Designing a minibinder against ribosomal protein uL29

A helical surface that mixes greasy side chains with long, charged ones poses a double problem: a binder must cover the nonpolar patches while leaving each charge either a partner or access to water. The surface here belongs to large ribosomal subunit protein uL29 from unclassified Candidatus Omnitrophota.

Target sequence: MSSKNIKELRALSEAEMDDKMIALKQKLIESRLLAASGRLEKPSVIKNAKKEIARILTLKGLKNAGNK

Starting minibinder, 86 residues: SYSAEEYVRLIRIALFPDDDDDDGEDSALRRAVEAELEKIAKELPGASPSEVMRRMRRRLQEVFQKNGDRFSEESFRIAFRILAAQ

Computed backbone of the complex, before any changes:
């Protein structure tokens, strides 16, 4: 159960990964705007969103290069 | 809510983060957007925040249509929606 997030990312289609990426970008933009106005108290929200985007990009690259 | 000047500053931050956060945006797109924002900023004396947001929506949407892709257009729509809700 605790590692469910990674397994679910691997199961996503390319379209679902794109949708997830858009949602993560929304979270990132929102957090950046909060930070700029001094309302973001947890900078880790930005760092974690960047990590998730990078993970999705890696999985997209693996699917394209070596079809599993 | 934000002043007209703050809306212009915040949309810039949302669209063009620091170099560490750069996701490979086209420098031509960035220059076109920055040029349009500079023009809008010069119009700010006397403009209300809602008027500035309306100008940004119309004029930047055109820039993104000419110079962007679906992800950059979606990022613009997201940033604008969040700022407009303030």
């Amino acid at each position: 159960m605790s590692s469910k997030n990674i397994k679910e990312l691997r199961a996503l289609s390319e379209a679902e990964m794109d949708d997830k990426m858009i949602a993560l970008k929304q979270k990132l933009i929102e957090s950046r705007l909060l930070a700029a106005s001094g309302r973001l108290e947890k900078p880790s929200v930005i760092k974690n969103a960047k990590k998730e985007i990078a993970r999705i990009l890696t999985l997209k690259g693996l699917k394209n290069a070596g079809n599993k | 809510s934000y002043s007209a000047e703050e809306y212009v500053r915040l949309i810039r931050i949302a669209l063009f983060p620091d170099d560490d956060d750069d996701d490979g945006e086209d420098s031509a797109l960035r220059r076109a957007v920055e040029a349009e924002l500079e023009k809008i900023a010069k119009e700010l004396p006397g403009a209300s925040p809602s008027e500035v947001m309306r100008r940004m929506r119309r004029r930047l949407q055109e820039v993104f249509q000419k110079n962007g892709d679906r992800f950059s257009e979606e990022s613009f729509r997201i940033a604008f929606r969040i700022l407009a809700a303030q």

Every structure and binding effect described here is computed, not measured. Each mutant is made from, and compared with, the best design so far, called the baseline.

Binder loop residue D21 rests against target K50 and forms a salt bridge with it. True or false: D21E is predicted to outperform the baseline? False, the two are predicted to tie. E21 keeps no steady target contact, which suggests that the bridge contributes little in this version of the loop. The baseline keeps D21.

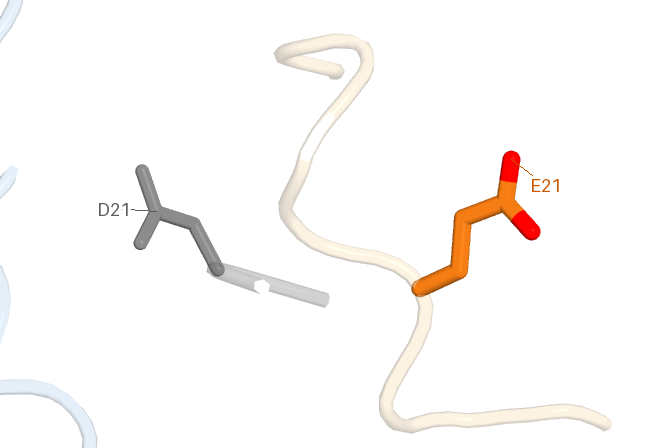
D21E, with the old binder laid onto the new pose, the old side chain gray and the new one orange; target residues, blue in close-ups, are too distant to appear. Here and below, any dashes link polar atoms that lie close in one sampled model; the text counts only contacts that most of the models share.

F16, in the binder's first helix, has no lasting contact with the target. Assuming F16Y is introduced, is binding predicted to drop? No, it is predicted to rise. Y16 has no lasting contact either, but binder A14 gains a backbone hydrogen bond to target R32, so the benefit may be indirect, through how the helix end sits. F16Y joins the baseline.

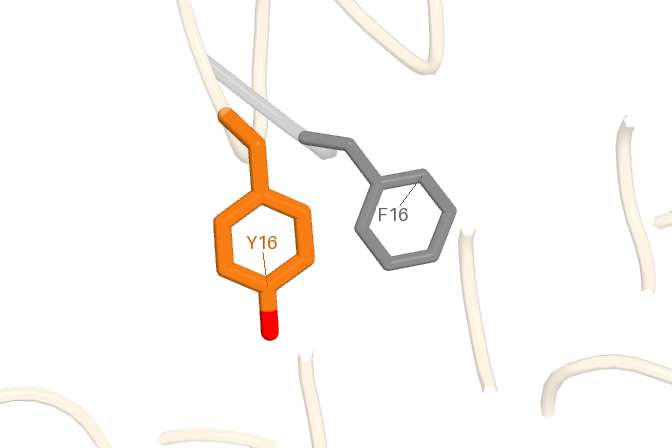
F16Y, with no target residue near enough to draw.

Binder loop residue P45 also lacks a steady target contact. How is P45A expected to alter the interaction? The predicted interaction is diminished, and the mutant cannot be placed reliably on the target. Contacts do not explain this, though proline's rigidity may support the binder's fold. P45 stays.

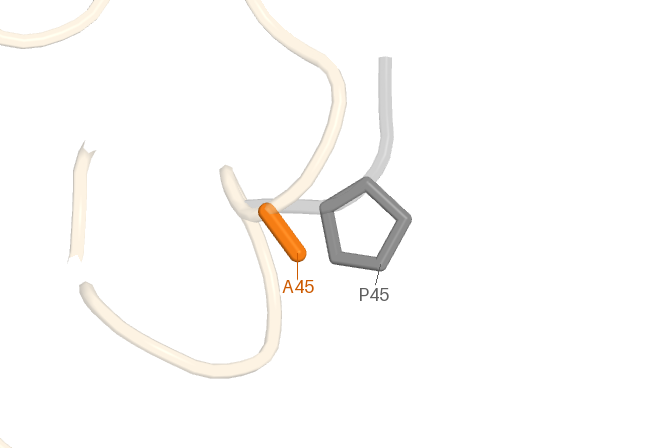
P45A laid onto the earlier design's pose, with no target residue in range.

I82, in the binder's fourth helix, lies against target I29, E30 and L33. Before I82K goes on an order sheet, is it expected to hurt binding? Yes, predicted binding suffers badly, and no dependable bound arrangement emerges. Putting a charge against I29 and L33 probably costs more than any pairing with E30 could repay. The edit is dropped.

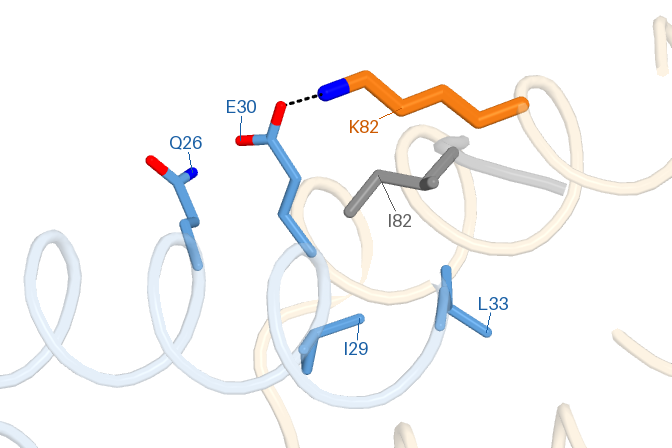
I82K beside target Q26, I29, E30 and L33.

Binder A14 touches target L33 and hydrogen-bonds through its backbone to target R32. What is the binding outcome of A14I? Predicted binding is essentially unchanged. I14 keeps the hydrogen bond and meets target I29, R32 and L33. Binder Q86 gains contact with L33 while binder I82 and L83 lose it, so the gains and losses may cancel. A14 remains.

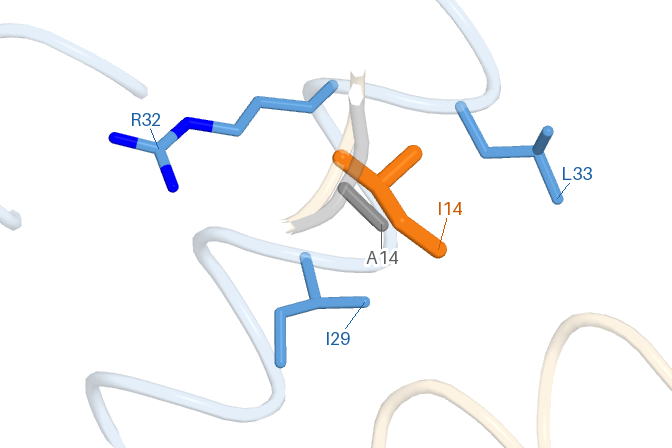
A14I with target I29, R32 and L33.

S75, in the binder's fourth helix, only grazes target K25 and I29. True or false: S75D is predicted to bind better than the baseline? False, it is predicted to underperform, and its placement on the target is uncertain. Despite the nearby lysine, a carboxylate may be hard to accommodate beside nonpolar I29. Serine is kept.

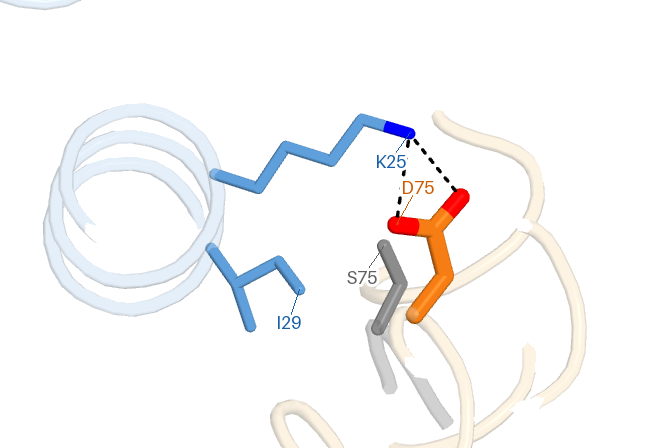
S75D near target K25 and I29.

Binder I78, on the same helix, presses against target Q26 and I29. If I78V is introduced, is binding predicted to drop? Yes, it is predicted to drop, and no trustworthy model of the complex results. Valine is one carbon smaller and presumably fills this spot less well. The baseline retains I78.

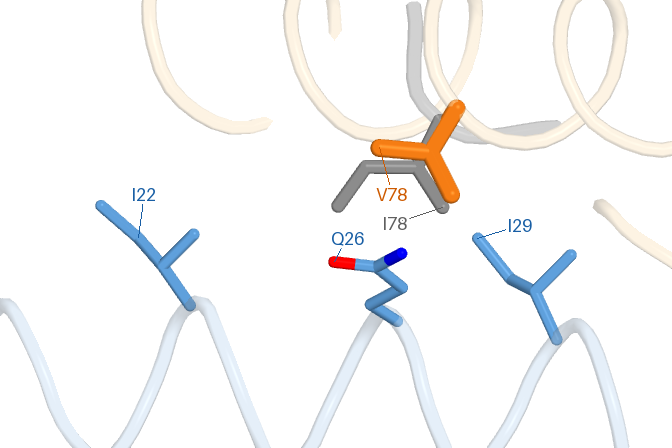
I78V with target I22, Q26 and I29.

Binder P17, in the loop just after the first helix, leans on target R32. How does P17G alter the modelled interaction? It is greatly enhanced. G17 itself hardly reaches R32, but binder L15 gains a backbone hydrogen bond to that arginine, and binder D21 now lies against it and forms a salt bridge. Glycine's flexibility probably lets the loop arrange these partners around the positive charge. P17G is carried forward with F16Y.

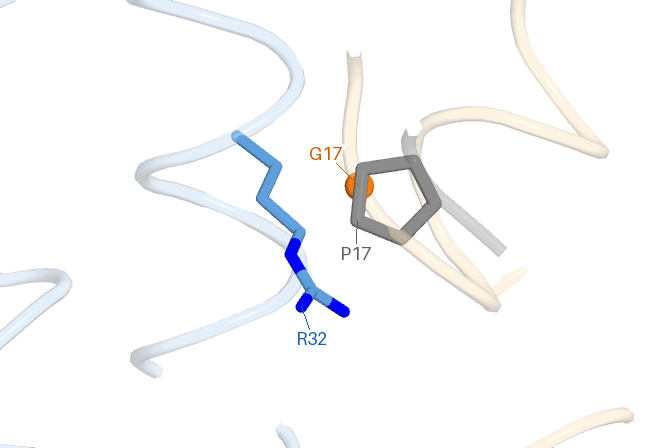
P17G next to target R32.

Binder G17 now just brushes target R32. Would ordering G17D mean accepting weaker binding? Yes, predicted binding suffers. D17 forms a salt bridge with target K50, but binder D21 loses its bridge to target R32 and its packing against R32 and I46. The new charge pair seems to come at the expense of a better arrangement. G17 stays.

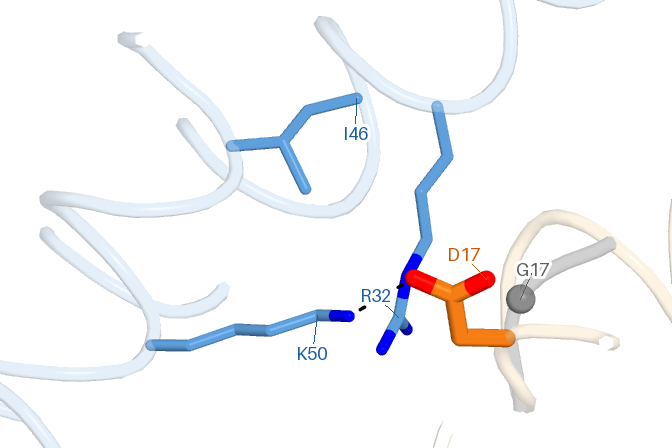
G17D with target R32, I46 and K50.

G17Y puts an aromatic ring at that same binder position, where glycine skims target R32. How would you characterise the outcome? Predicted binding is severely impaired, with no convincing placement on the target. As with proline and aspartate, the inference is that the loop needs glycine's small size or backbone freedom. The baseline is unchanged.

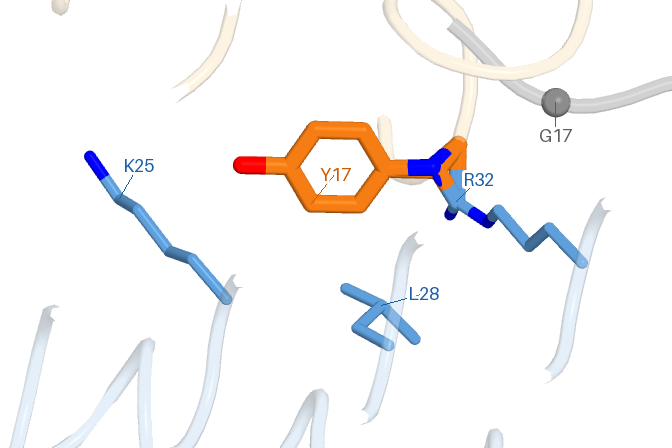
G17Y with target K25, L28 and R32.

Binder D21 now contacts target R32 and I46, forms salt bridges with R32 and K50, and has a backbone hydrogen bond to K50. True or false: D21L is predicted to beat the baseline? False, they come out about even. L21 makes no steady target contact, but binder D22 picks up a salt bridge with K50, which may compensate. The edit is not kept.

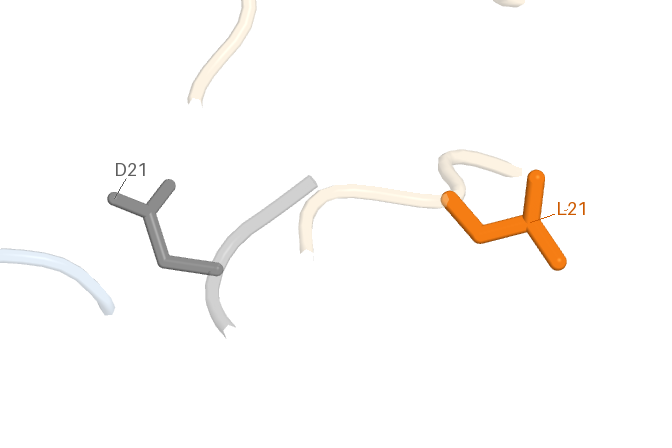
D21L, with the old binder laid onto the new pose and no target residue close enough to show.

Binder A14 still touches target L33 and bonds through its backbone to target R32. Supposing A14G is made, is binding predicted to fall? Yes, it is. G14 keeps the hydrogen bond but loses the L33 contact, although binder L83 regains one. Alanine's methyl group probably helps both packing and helix stability, so A14 is retained.

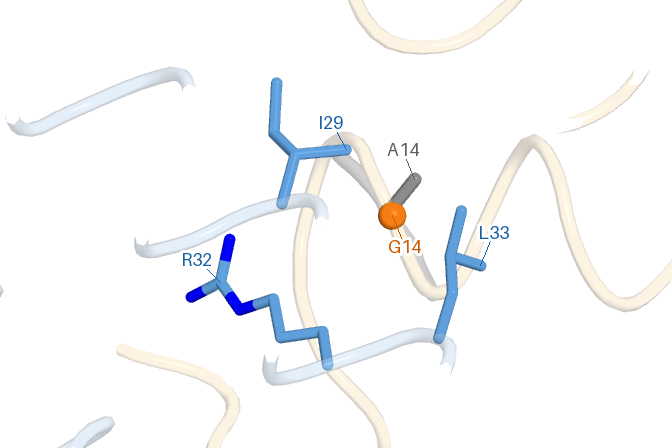
A14G beside target I29, R32 and L33.

I13, in the binder's first helix, sits against target R32 and A36. What does I13E do to the interaction? The computed interaction is diminished. E13 scarcely meets either residue, and binder D21 loses its R32 salt bridge and its packing against target R32 and I46. This spot appears to need nonpolar bulk more than another acid near the arginine. I13 stays.

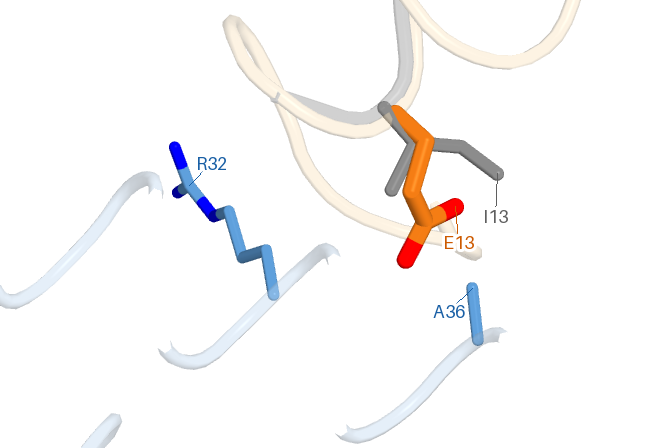
I13E with target R32 and A36.

With Y16 and G17 in place, binder D21 bridges target R32 and K50 and touches I46. Before ordering D21E on this baseline, should we expect it to hurt? No, it is predicted to help binding. E21 keeps both salt bridges and lies along R32, I46 and K50, though the backbone hydrogen bond to K50 is gone. The same edit tied earlier, so the extra length probably pays only once the loop can bring it to these residues. D21E enters the baseline.

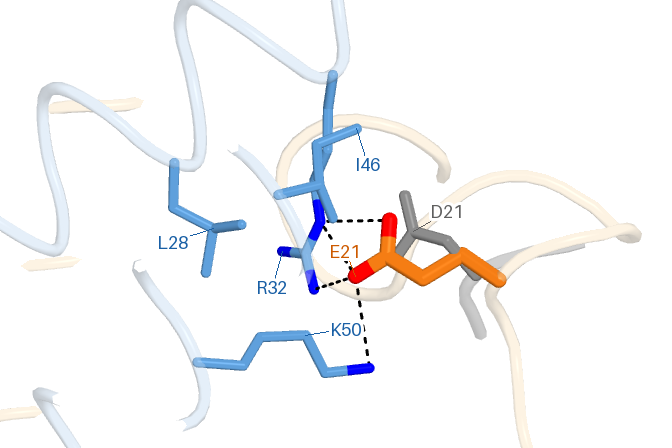
D21E among target L28, R32, I46 and K50.

Binder loop residue E25 has no consistent partner on the target. What is the outcome of E25A? Predicted binding is about the same. A25 finds no partner either, suggesting that this side chain matters little to the interface. The baseline keeps E25.

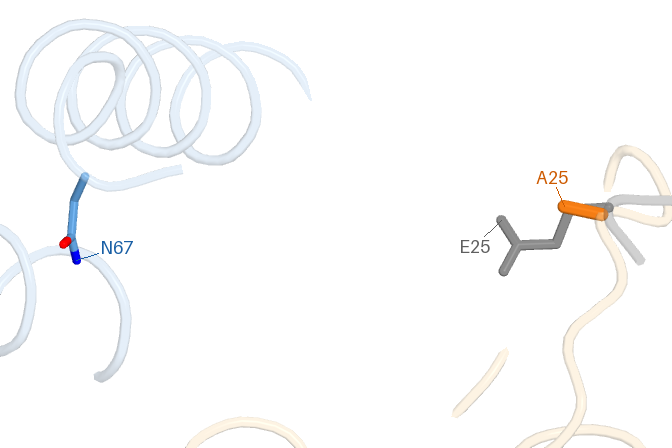
E25A with target N67.

Binder I82 currently contacts target I29 and E30. True or false: I82L is predicted to outperform the baseline? False, the prediction is a tie. L82 touches the same residues, while binder E21 loses its packing against target R32. Unlike lysine, leucine presumably preserves the nonpolar character this position needs. I82 remains.

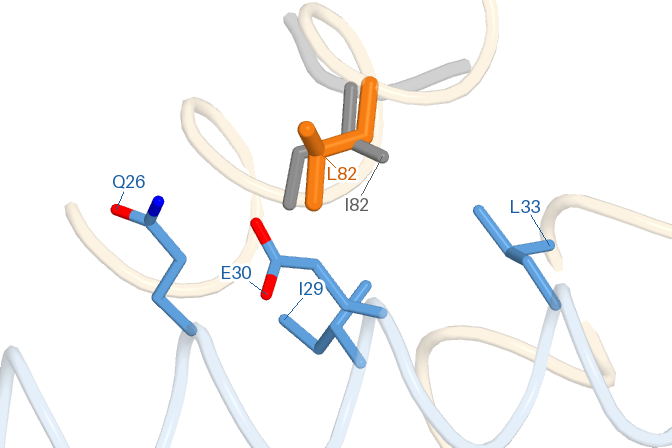
I82L beside target Q26, I29, E30 and L33.

The best design overall is F16Y+P17G+D21E. It is predicted to bind far better than the starting design, and its interface is modelled with confidence.

Final sequence: SYSAEEYVRLIRIALYGDDDEDDGEDSALRRAVEAELEKIAKELPGASPSEVMRRMRRRLQEVFQKNGDRFSEESFRIAFRILAAQ

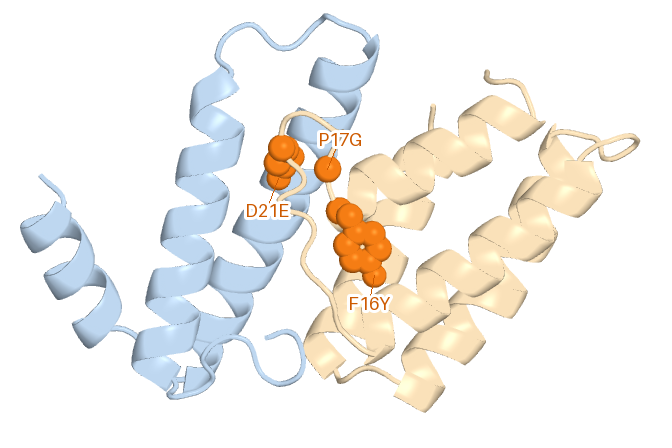
The whole final complex, with the target pale blue, the binder pale orange and the side chains that differ from the start as orange spheres.

Against this target, the predictions favor a largely nonpolar face built from two binder helices. On the first, L10 and A14 cover target L33, and I13 meets target R32 and A36. On the fourth, F71 lies against target M21, I22 and K25, while I78, A79 and I82 gather around target I29. Binder E74 and S75 add contacts with target I22 and K25, respectively. Among the residues tried, isoleucine suits binder positions 13 and 78, alanine or isoleucine suits 14, serine suits 75, and isoleucine or leucine suits 82.

The predictions also favor surrounding target R32 with polar partners: the backbones of binder A14 and L15, and a glutamate at 21 that also reaches target K50. Glycine at binder position 17 appears to permit this arrangement, while tyrosine at 16 and proline at 45 are preferred without steady contacts of their own. The changes to avoid in the binder are acids at 13 or 75, lysine at 82, smaller side chains at 14 or 78, and anything rigid or larger than glycine at 17.